# Fitting a nanobody to a DUF2922 protein

How can a binder cover greasy side chains while satisfying the charges and backbone groups beside them, which would otherwise bond with water? That is the problem posed by this site of helices, strands and loops on a DUF2922 domain-containing protein from Clostridiaceae.

Target sequence: MANRSLLMNFMNESGRKVSIRLDEIADTVTNQQVSLVMDAIIEKNIFDSTGGDLILKDSAQIISKDIEELQVK

Starting nanobody: QVQLVESGGGLVQAGGSLRLSCAASGFTGPPLIEAWYRQAPGKEREWVAAIFNLGSTTKYADSVKGRFTISRDNAKNTVYLQMNSLKPEDTAVYYCYVVSDGDYWGQGTQVTVSA

Modelled complex:
Amino acid sequence: MANRSLLMNFMNESGRKVSIRLDEIADTVTNQQVSLVMDAIIEKNIFDSTGGDLILKDSAQIISKDIEELQVK
Amino acid sequence: QVQLVESGGGLVQAGGSLRLSCAASGFTGPPLIEAWYRQAPGKEREWVAAIFNLGSTTKYADSVKGRFTISRDNAKNTVYLQMNSLKPEDTAVYYCYVVSDGDYWGQGTQVTVSA
């Protein structure tokens, strides 16, 4: 039912926050796997940003959406 | 064991196209990052393109946007890099990189673009 997205937040060389969002992330994703992914993004320079390379892990969140249908008729 | 096998490299004239493949096997979990890197003689290895979460998101280095396309065939567990409008500066060894339960590199495939 819930649509789960992974939001990974970084700091770039200019001190600005940059986020990468992965939609429909599997329920089986672990904190360790997310940390490994974020480390790889930084260490392997997987992403270009306008403020320079990504240099620090800031935070990560799972975002879930629940929909409740309202009776309006 | 985890294996990444790159193929599809070769010699091509400027303006030409190549498609690289990276066949992956031996992983215990789904890959979250699959990427292509390249390394030209005398230069550091640089990121080219990435595909995340089995295709939900793609990203490209500015130098290849509009010319290269990363994709995957989920049934074959194979990642592709379609390289169009090739330039001599695209000459490099191209490496497949995967993050899943650990991080893994392929051995590389040579791409040479002649003027």
């Amino acid at each position: 039912m819930a649509n789960r997205s992974l939001l990974m937040n970084f700091m770039n060389e200019s001190g600005r926050k940059v986020s990468i969002r992965l939609d429909e992330i599997a329920d089986t994703v672990t904190n360790q796997q997310v940390s490994l992914v974020m480390d790889a993004i930084i260490e392997k320079n997987i992403f270009d940003s306008t403020g320079g390379d990504l240099i620090l892990k800031d935070s990560a969140q799972i975002i879930s959406k629940d929909i409740e249908e309202l009776q309006v008729k | 064991q985890v294996q990444l096998v790159e193929s599809g490299g070769g010699l091509v004239q400027a303006g030409g196209s190549l498609r690289l493949s990276c066949a992956a096997s031996g992983f215990t979990g789904p890959p979250l990052i699959e990427a292509w890197y390249r390394q030209a003689p005398g230069k550091e290895r640089e990121w080219v393109a990435a595909i995340f979460n089995l295709g939900s998101t793609t990203k490209y280095a500015d130098s290849v946007k509009g010319r290269f396309t990363i994709s995957r065939d989920n049934a074959k567990n194979t990642v592709y890099l379609q390289m169009n409008s090739l330039k001599p500066e695209d000459t490099a060894v191209y490496y497949c990189y995967v993050v899943s339960d650990g991080d893994y590199w392929g051995q590389g495939t040579q791409v040479t673009v002649s003027a």

All structures here are predicted, and binding effects are computed from them rather than measured. Numbering runs sequentially along each chain and follows no antibody scheme. Each variant makes swaps in the incumbent, the best nanobody so far.

## K59L + G102T

Binder K59, in CDR2, rests against target F47, while G102 in CDR3 grazes target L36. Would this variant lose its grip?

No, its predicted grip stays about the same, and the starting design remains the incumbent. L59 adds target I20, and T102 still only grazes L36. Losses elsewhere, including binder W47's hydrogen bond to the target I46 backbone, may offset the gain.

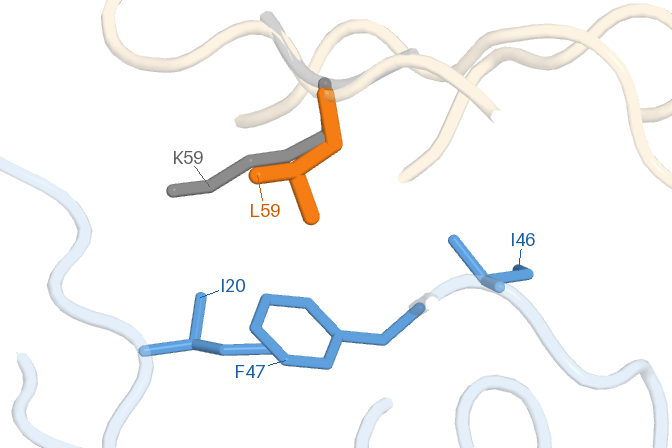
K59L beside target I20, I46 and F47, with the old side chain gray, the new one orange and target residues blue. Dashes in these pictures mark polar contacts in a single prediction; the text counts only contacts that most of the models share.

## F52I + G102L

Binder F52, in CDR2, contacts target L22 and I41, and G102 skims target L36. Is this pair affinity-enhancing, affinity-reducing or neutral?

Affinity-enhancing, by prediction, and both swaps carry forward. I52 keeps target L22 and trades I41 for F47, while L102 finds no lasting partner. Binder L54 gains target L22 and V29, although binder I33 and W47 lose some contacts. The smaller residue at 52 may let CDR2 settle differently, but neither swap is tested alone.

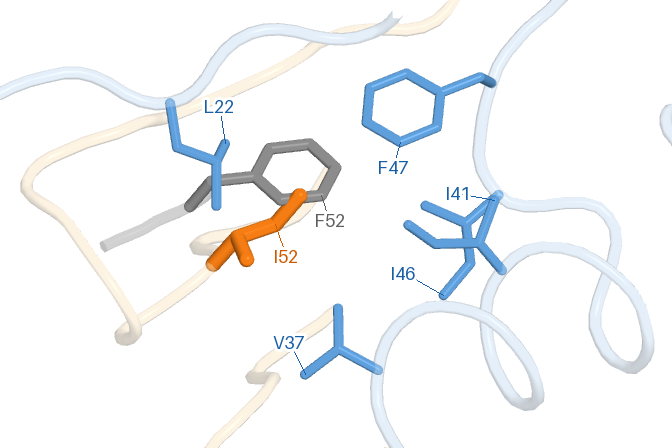
F52I among target L22, V37, I41, I46 and F47.

## V99F

Binder V99, in CDR3, only just reaches target A40. Does phenylalanine here reduce binding?

No, it increases predicted binding and joins the incumbent. F99 lies against target L36 and A40, its ring probably spanning a gap to the helix that valine leaves open. Binder T57 also gains a hydrogen bond to the target D23 backbone, and binder D103 meets target K44.

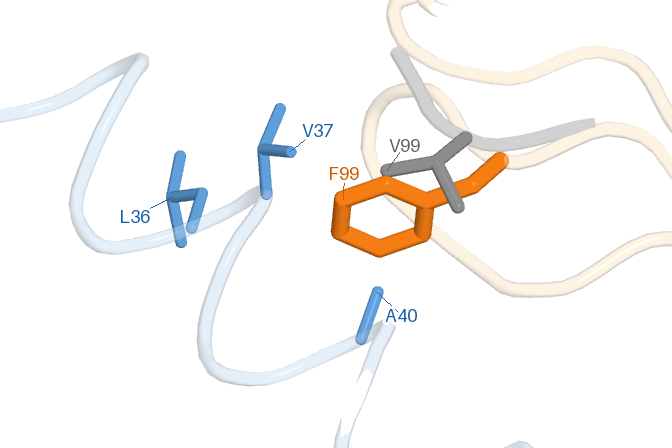
V99F beside target L36, V37 and A40.

## S56T

Binder S56, in CDR2, has no consistent target contact. Is the threonine variant worse at binding than the incumbent?

No, they are predicted to be comparable, so serine stays. T56 merely brushes target D23 and E24, suggesting that its extra methyl group finds little to cover.

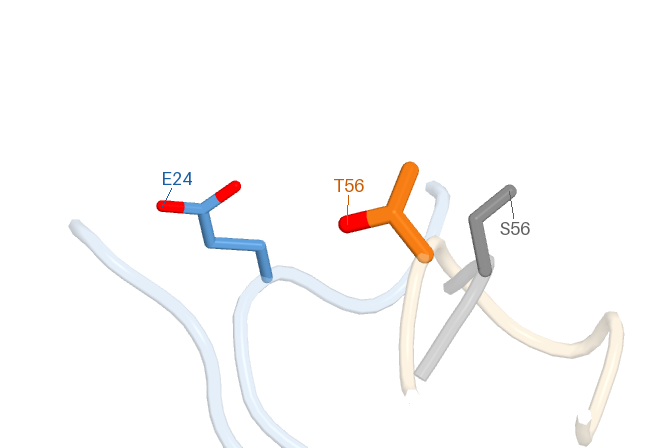
S56T near target E24.

## L54T

Binder L54, in CDR2, nestles among target L22, V29, V34 and V37, and its backbone hydrogen-bonds to that of target A26. Would threonine loosen the grip?

Yes, the predicted grip loosens sharply, and the swap is dropped. T54 holds no steady contact, and binder T57 loses its bond to target D23. Threonine is probably too short and polar for this hydrophobic cluster.

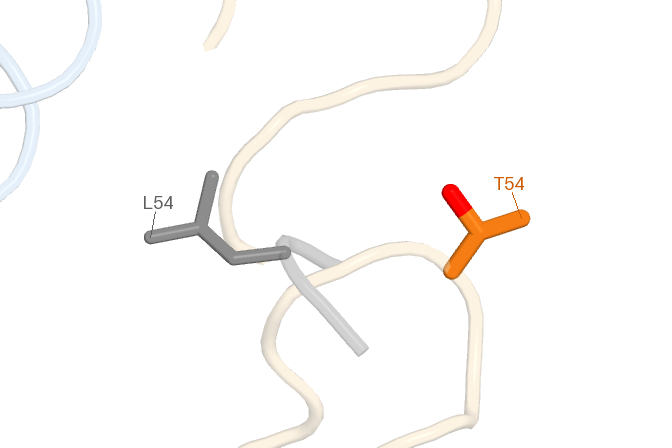
L54T, with the earlier binder laid onto the new pose.

## L32T + L54F

Binder L32, in CDR1, touches target V37, part of the cluster around binder L54. How does this pair classify for affinity?

As strongly affinity-reducing in the model, so both leucines stay. T32 still touches V37, while F54 keeps leucine's contacts and adds target L6 and Q33. The contacts do not explain the loss. A crowded ring or a less hydrophobic position 32 could each be responsible.

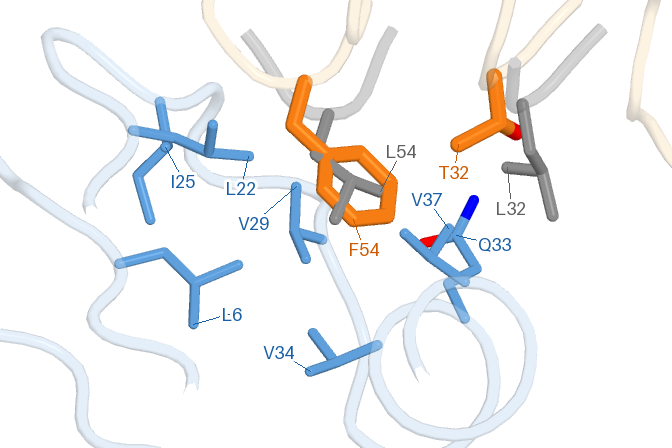
L32T + L54F with target residues including L6, L22, V29, Q33, V34 and V37.

## F99Y

Binder F99 covers target L36 and A40. Does adding a hydroxyl to its ring reduce binding?

No, predicted binding holds, and the incumbent keeps phenylalanine. Y99 covers the same residues, so the shared ring appears to do the work.

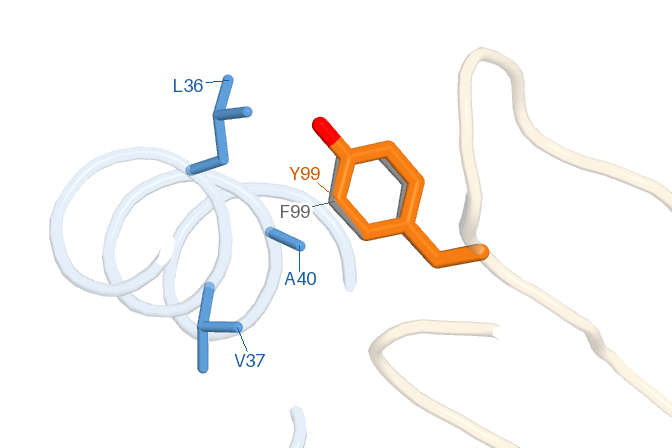
F99Y beside target L36, V37 and A40.

## L54Q

Glutamine puts an amide where binder L54 meets target L22, V29, V34 and V37. Does this variant bind worse than the incumbent?

Yes, it is predicted to be far worse and is set aside. The complex has no reliable arrangement from which to read contacts. A likely cost is stripping water from an amide among side chains that cannot hydrogen-bond with it.

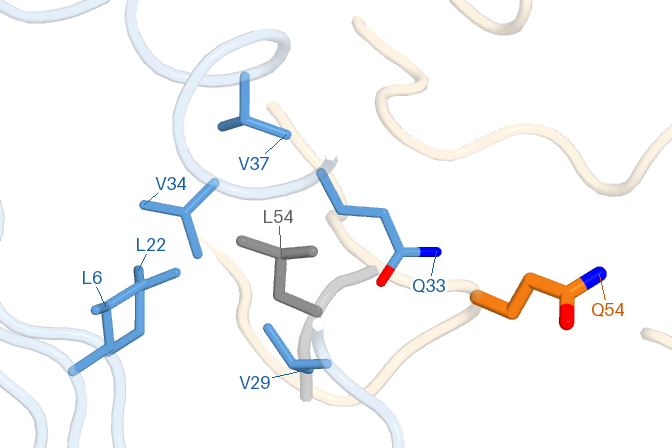
L54Q laid onto the incumbent's pose, among target L6, L22, V29, Q33, V34 and V37.

## L54N

Asparagine is polar but close in size and branching to binder L54, which sits against target L22 and the nearby valines. Would this variant lose its grip?

Yes, its computed grip is much looser, and leucine stays. The binder cannot be placed with confidence. A similar outline apparently cannot replace a hydrocarbon surface.

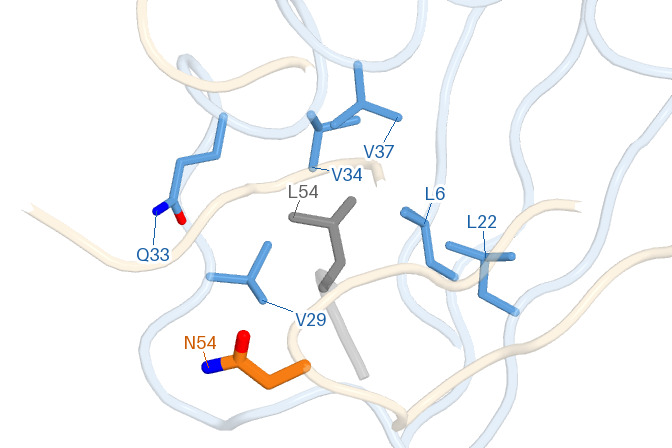
L54N laid onto the incumbent's pose, among target L6, L22, V29, Q33, V34 and V37.

## G55E

Binder G55, in CDR2, lightly touches the target loop from D23 to A26. Is glutamate here affinity-enhancing, affinity-reducing or neutral?

It is predicted to be severely affinity-reducing and is not kept. E55 presses against target E24 and I25, but binder L54 loses target V34 and the A26 backbone bond, and binder T57 loses its bond to target D23. The added side chain probably pries the loops apart, and its charge may be unwelcome near the acidic D23 and E24.

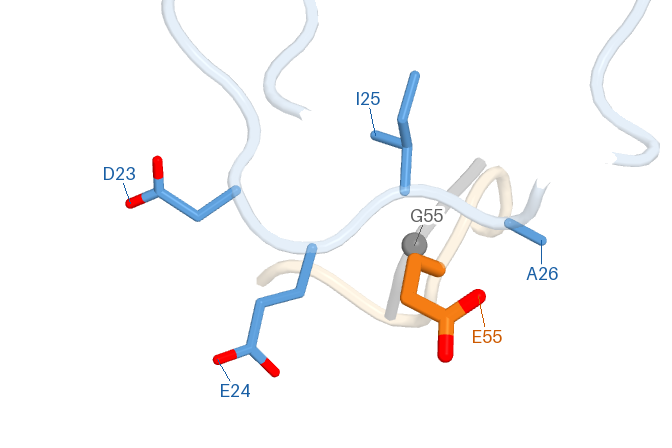
G55E beside target D23, E24, I25 and A26.

## L54Q + F99L

Binder L54 occupies the hydrophobic cluster, and F99 lies over target L36 and A40. Does swapping both reduce binding?

Yes, predicted binding falls steeply, leaving the incumbent in place. No trustworthy pose emerges. Because L54Q alone also causes a large drop, this says little about leucine at 99.

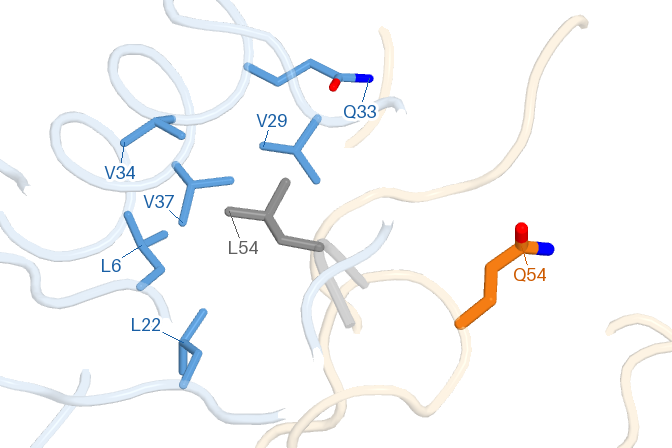
L54Q in the paired variant, laid onto the incumbent's pose near target L22, V29, V34 and V37.

## Y97I

Binder Y97, in CDR3, leans on target K44. Is the isoleucine variant a worse binder than the incumbent?

Yes, far worse by prediction, so tyrosine stays. I97 makes no stable contact, binder F99 shifts from target L36 and A40 to K44 and I46, and binder I33 loses target V37. Tyrosine's reach may help hold CDR3 in register along the helix.

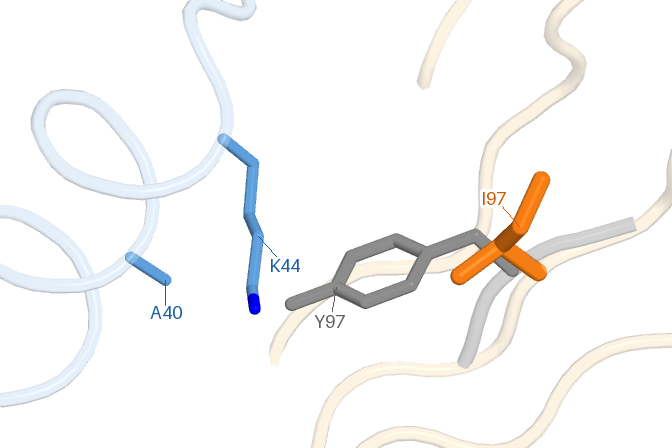
Y97I near target A40 and K44.

## I52K + D103N

Binder I52 contacts target L22 and F47. D103, in CDR3, forms a salt bridge with target K44 while lying near the like-charged E43. Would this pair weaken the grip?

Yes, the modelled grip weakens greatly, and neither swap is kept. The pose is too uncertain to interpret. Placing a charge on a greasy patch and removing a salt bridge are both plausible costs, which this variant cannot separate.

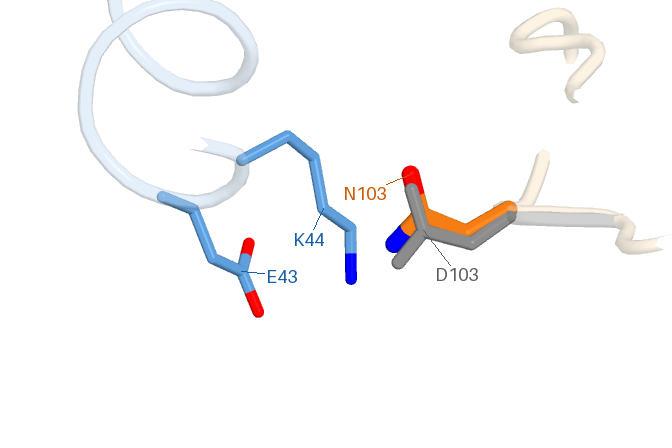
D103N laid onto the incumbent's pose, beside target E43 and K44.

## L54V

Binder L54 reaches target L22, V29, V34 and V37, and valine is also hydrophobic but a carbon shorter. Which way does this swap move affinity, if at all?

Predicted affinity falls, though less than with the polar replacements, and leucine stays. V54 retains target V29 and V37 but loses L22, V34 and the A26 backbone bond. Reach seems to matter as well as greasiness.

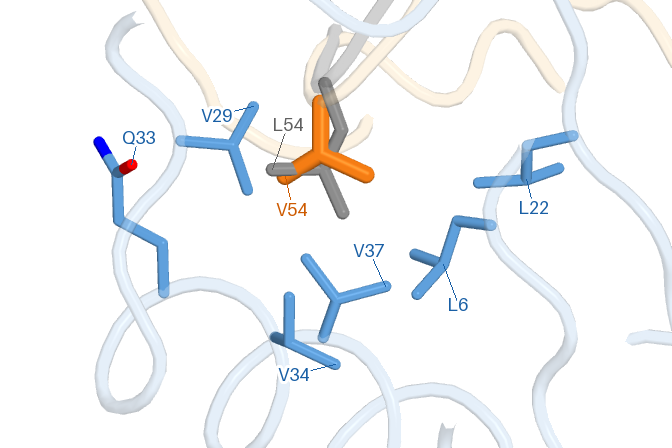
L54V among target L6, L22, V29, Q33, V34 and V37.

## L54I + T57V

Binder L54 sits in the cluster, while T57, also in CDR2, touches target L22 and bonds to the D23 backbone. Do these size-preserving swaps reduce binding?

Yes, they reduce predicted binding and are discarded. I54 loses target V29 and the A26 bond. V57 still touches L22 but has no hydroxyl to offer D23. Altered branching, the missing hydroxyl or both may account for the drop.

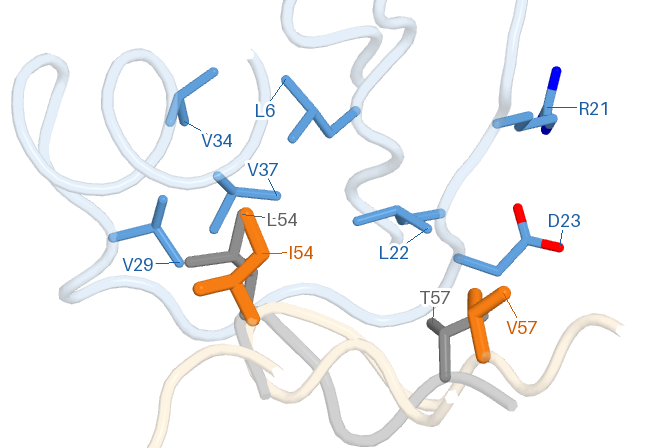
L54I + T57V with target residues including L22, D23, V29, V34 and V37.

## K59F

In the incumbent, binder K59 contacts target F47 and hydrogen-bonds to the target R21 backbone. Is the phenylalanine variant worse at binding?

No, it is predicted to be better and becomes the incumbent. F59 gives up that bond but contacts target I20, L22 and F47. Binder S56 gains hydrogen bonds to target E24 and the D23 backbone, while binder L54 trades target L22 for Q33. A broad ring probably covers this patch better than lysine. Leucine showed no clear benefit here, but it came with another swap and in an earlier design.

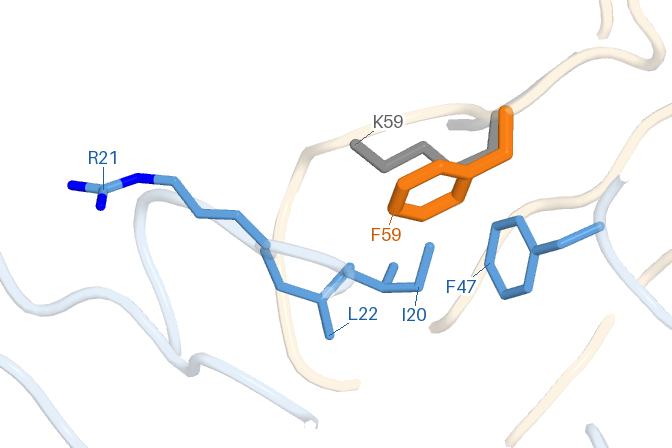
K59F beside target I20, R21, L22 and F47.

## What does this target want from a binder?

The best design carries F52I + K59F + V99F + G102L. It is predicted to bind far better than the start, with a confidently modelled interface.

Final sequence: QVQLVESGGGLVQAGGSLRLSCAASGFTGPPLIEAWYRQAPGKEREWVAAIINLGSTTFYADSVKGRFTISRDNAKNTVYLQMNSLKPEDTAVYYCYVFSDLDYWGQGTQVTVSA

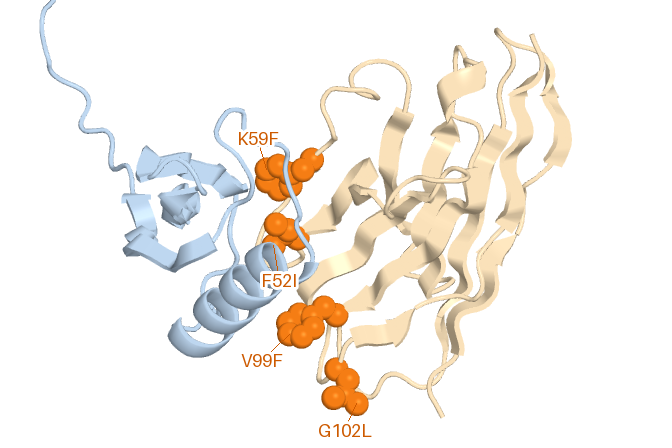
The final complex, with the target pale blue, the binder pale orange and side chains that differ from the start as orange spheres.

In the binder's CDR2, the predictions favor well-fitted hydrophobic side chains: leucine at 54 against target V29, V34 and V37, and phenylalanine at 59 over target I20, L22 and F47. Isoleucine at 52 suits the same surface, though its gain is seen only together with G102L. Between these positions, they favor glycine at 55, with S56 and T57 supplying hydrogen bonds to the target loop.

In CDR3, they favor an aromatic ring at 99 over target L36 and A40, and tyrosine at 97 against target K44, which also forms a salt bridge with binder D103. Binder L32, I33, Y37, W47 and D62 complete the interface, but none is tested alone.

The predictions argue against polar or shorter residues at 54, glutamate at 55 and isoleucine at 97. With less certainty, because the swaps come in pairs, they also discourage extra bulk or different branching at 54, threonine at 32, a charge at 52, and removal of the hydroxyl at 57 or the charge at 103.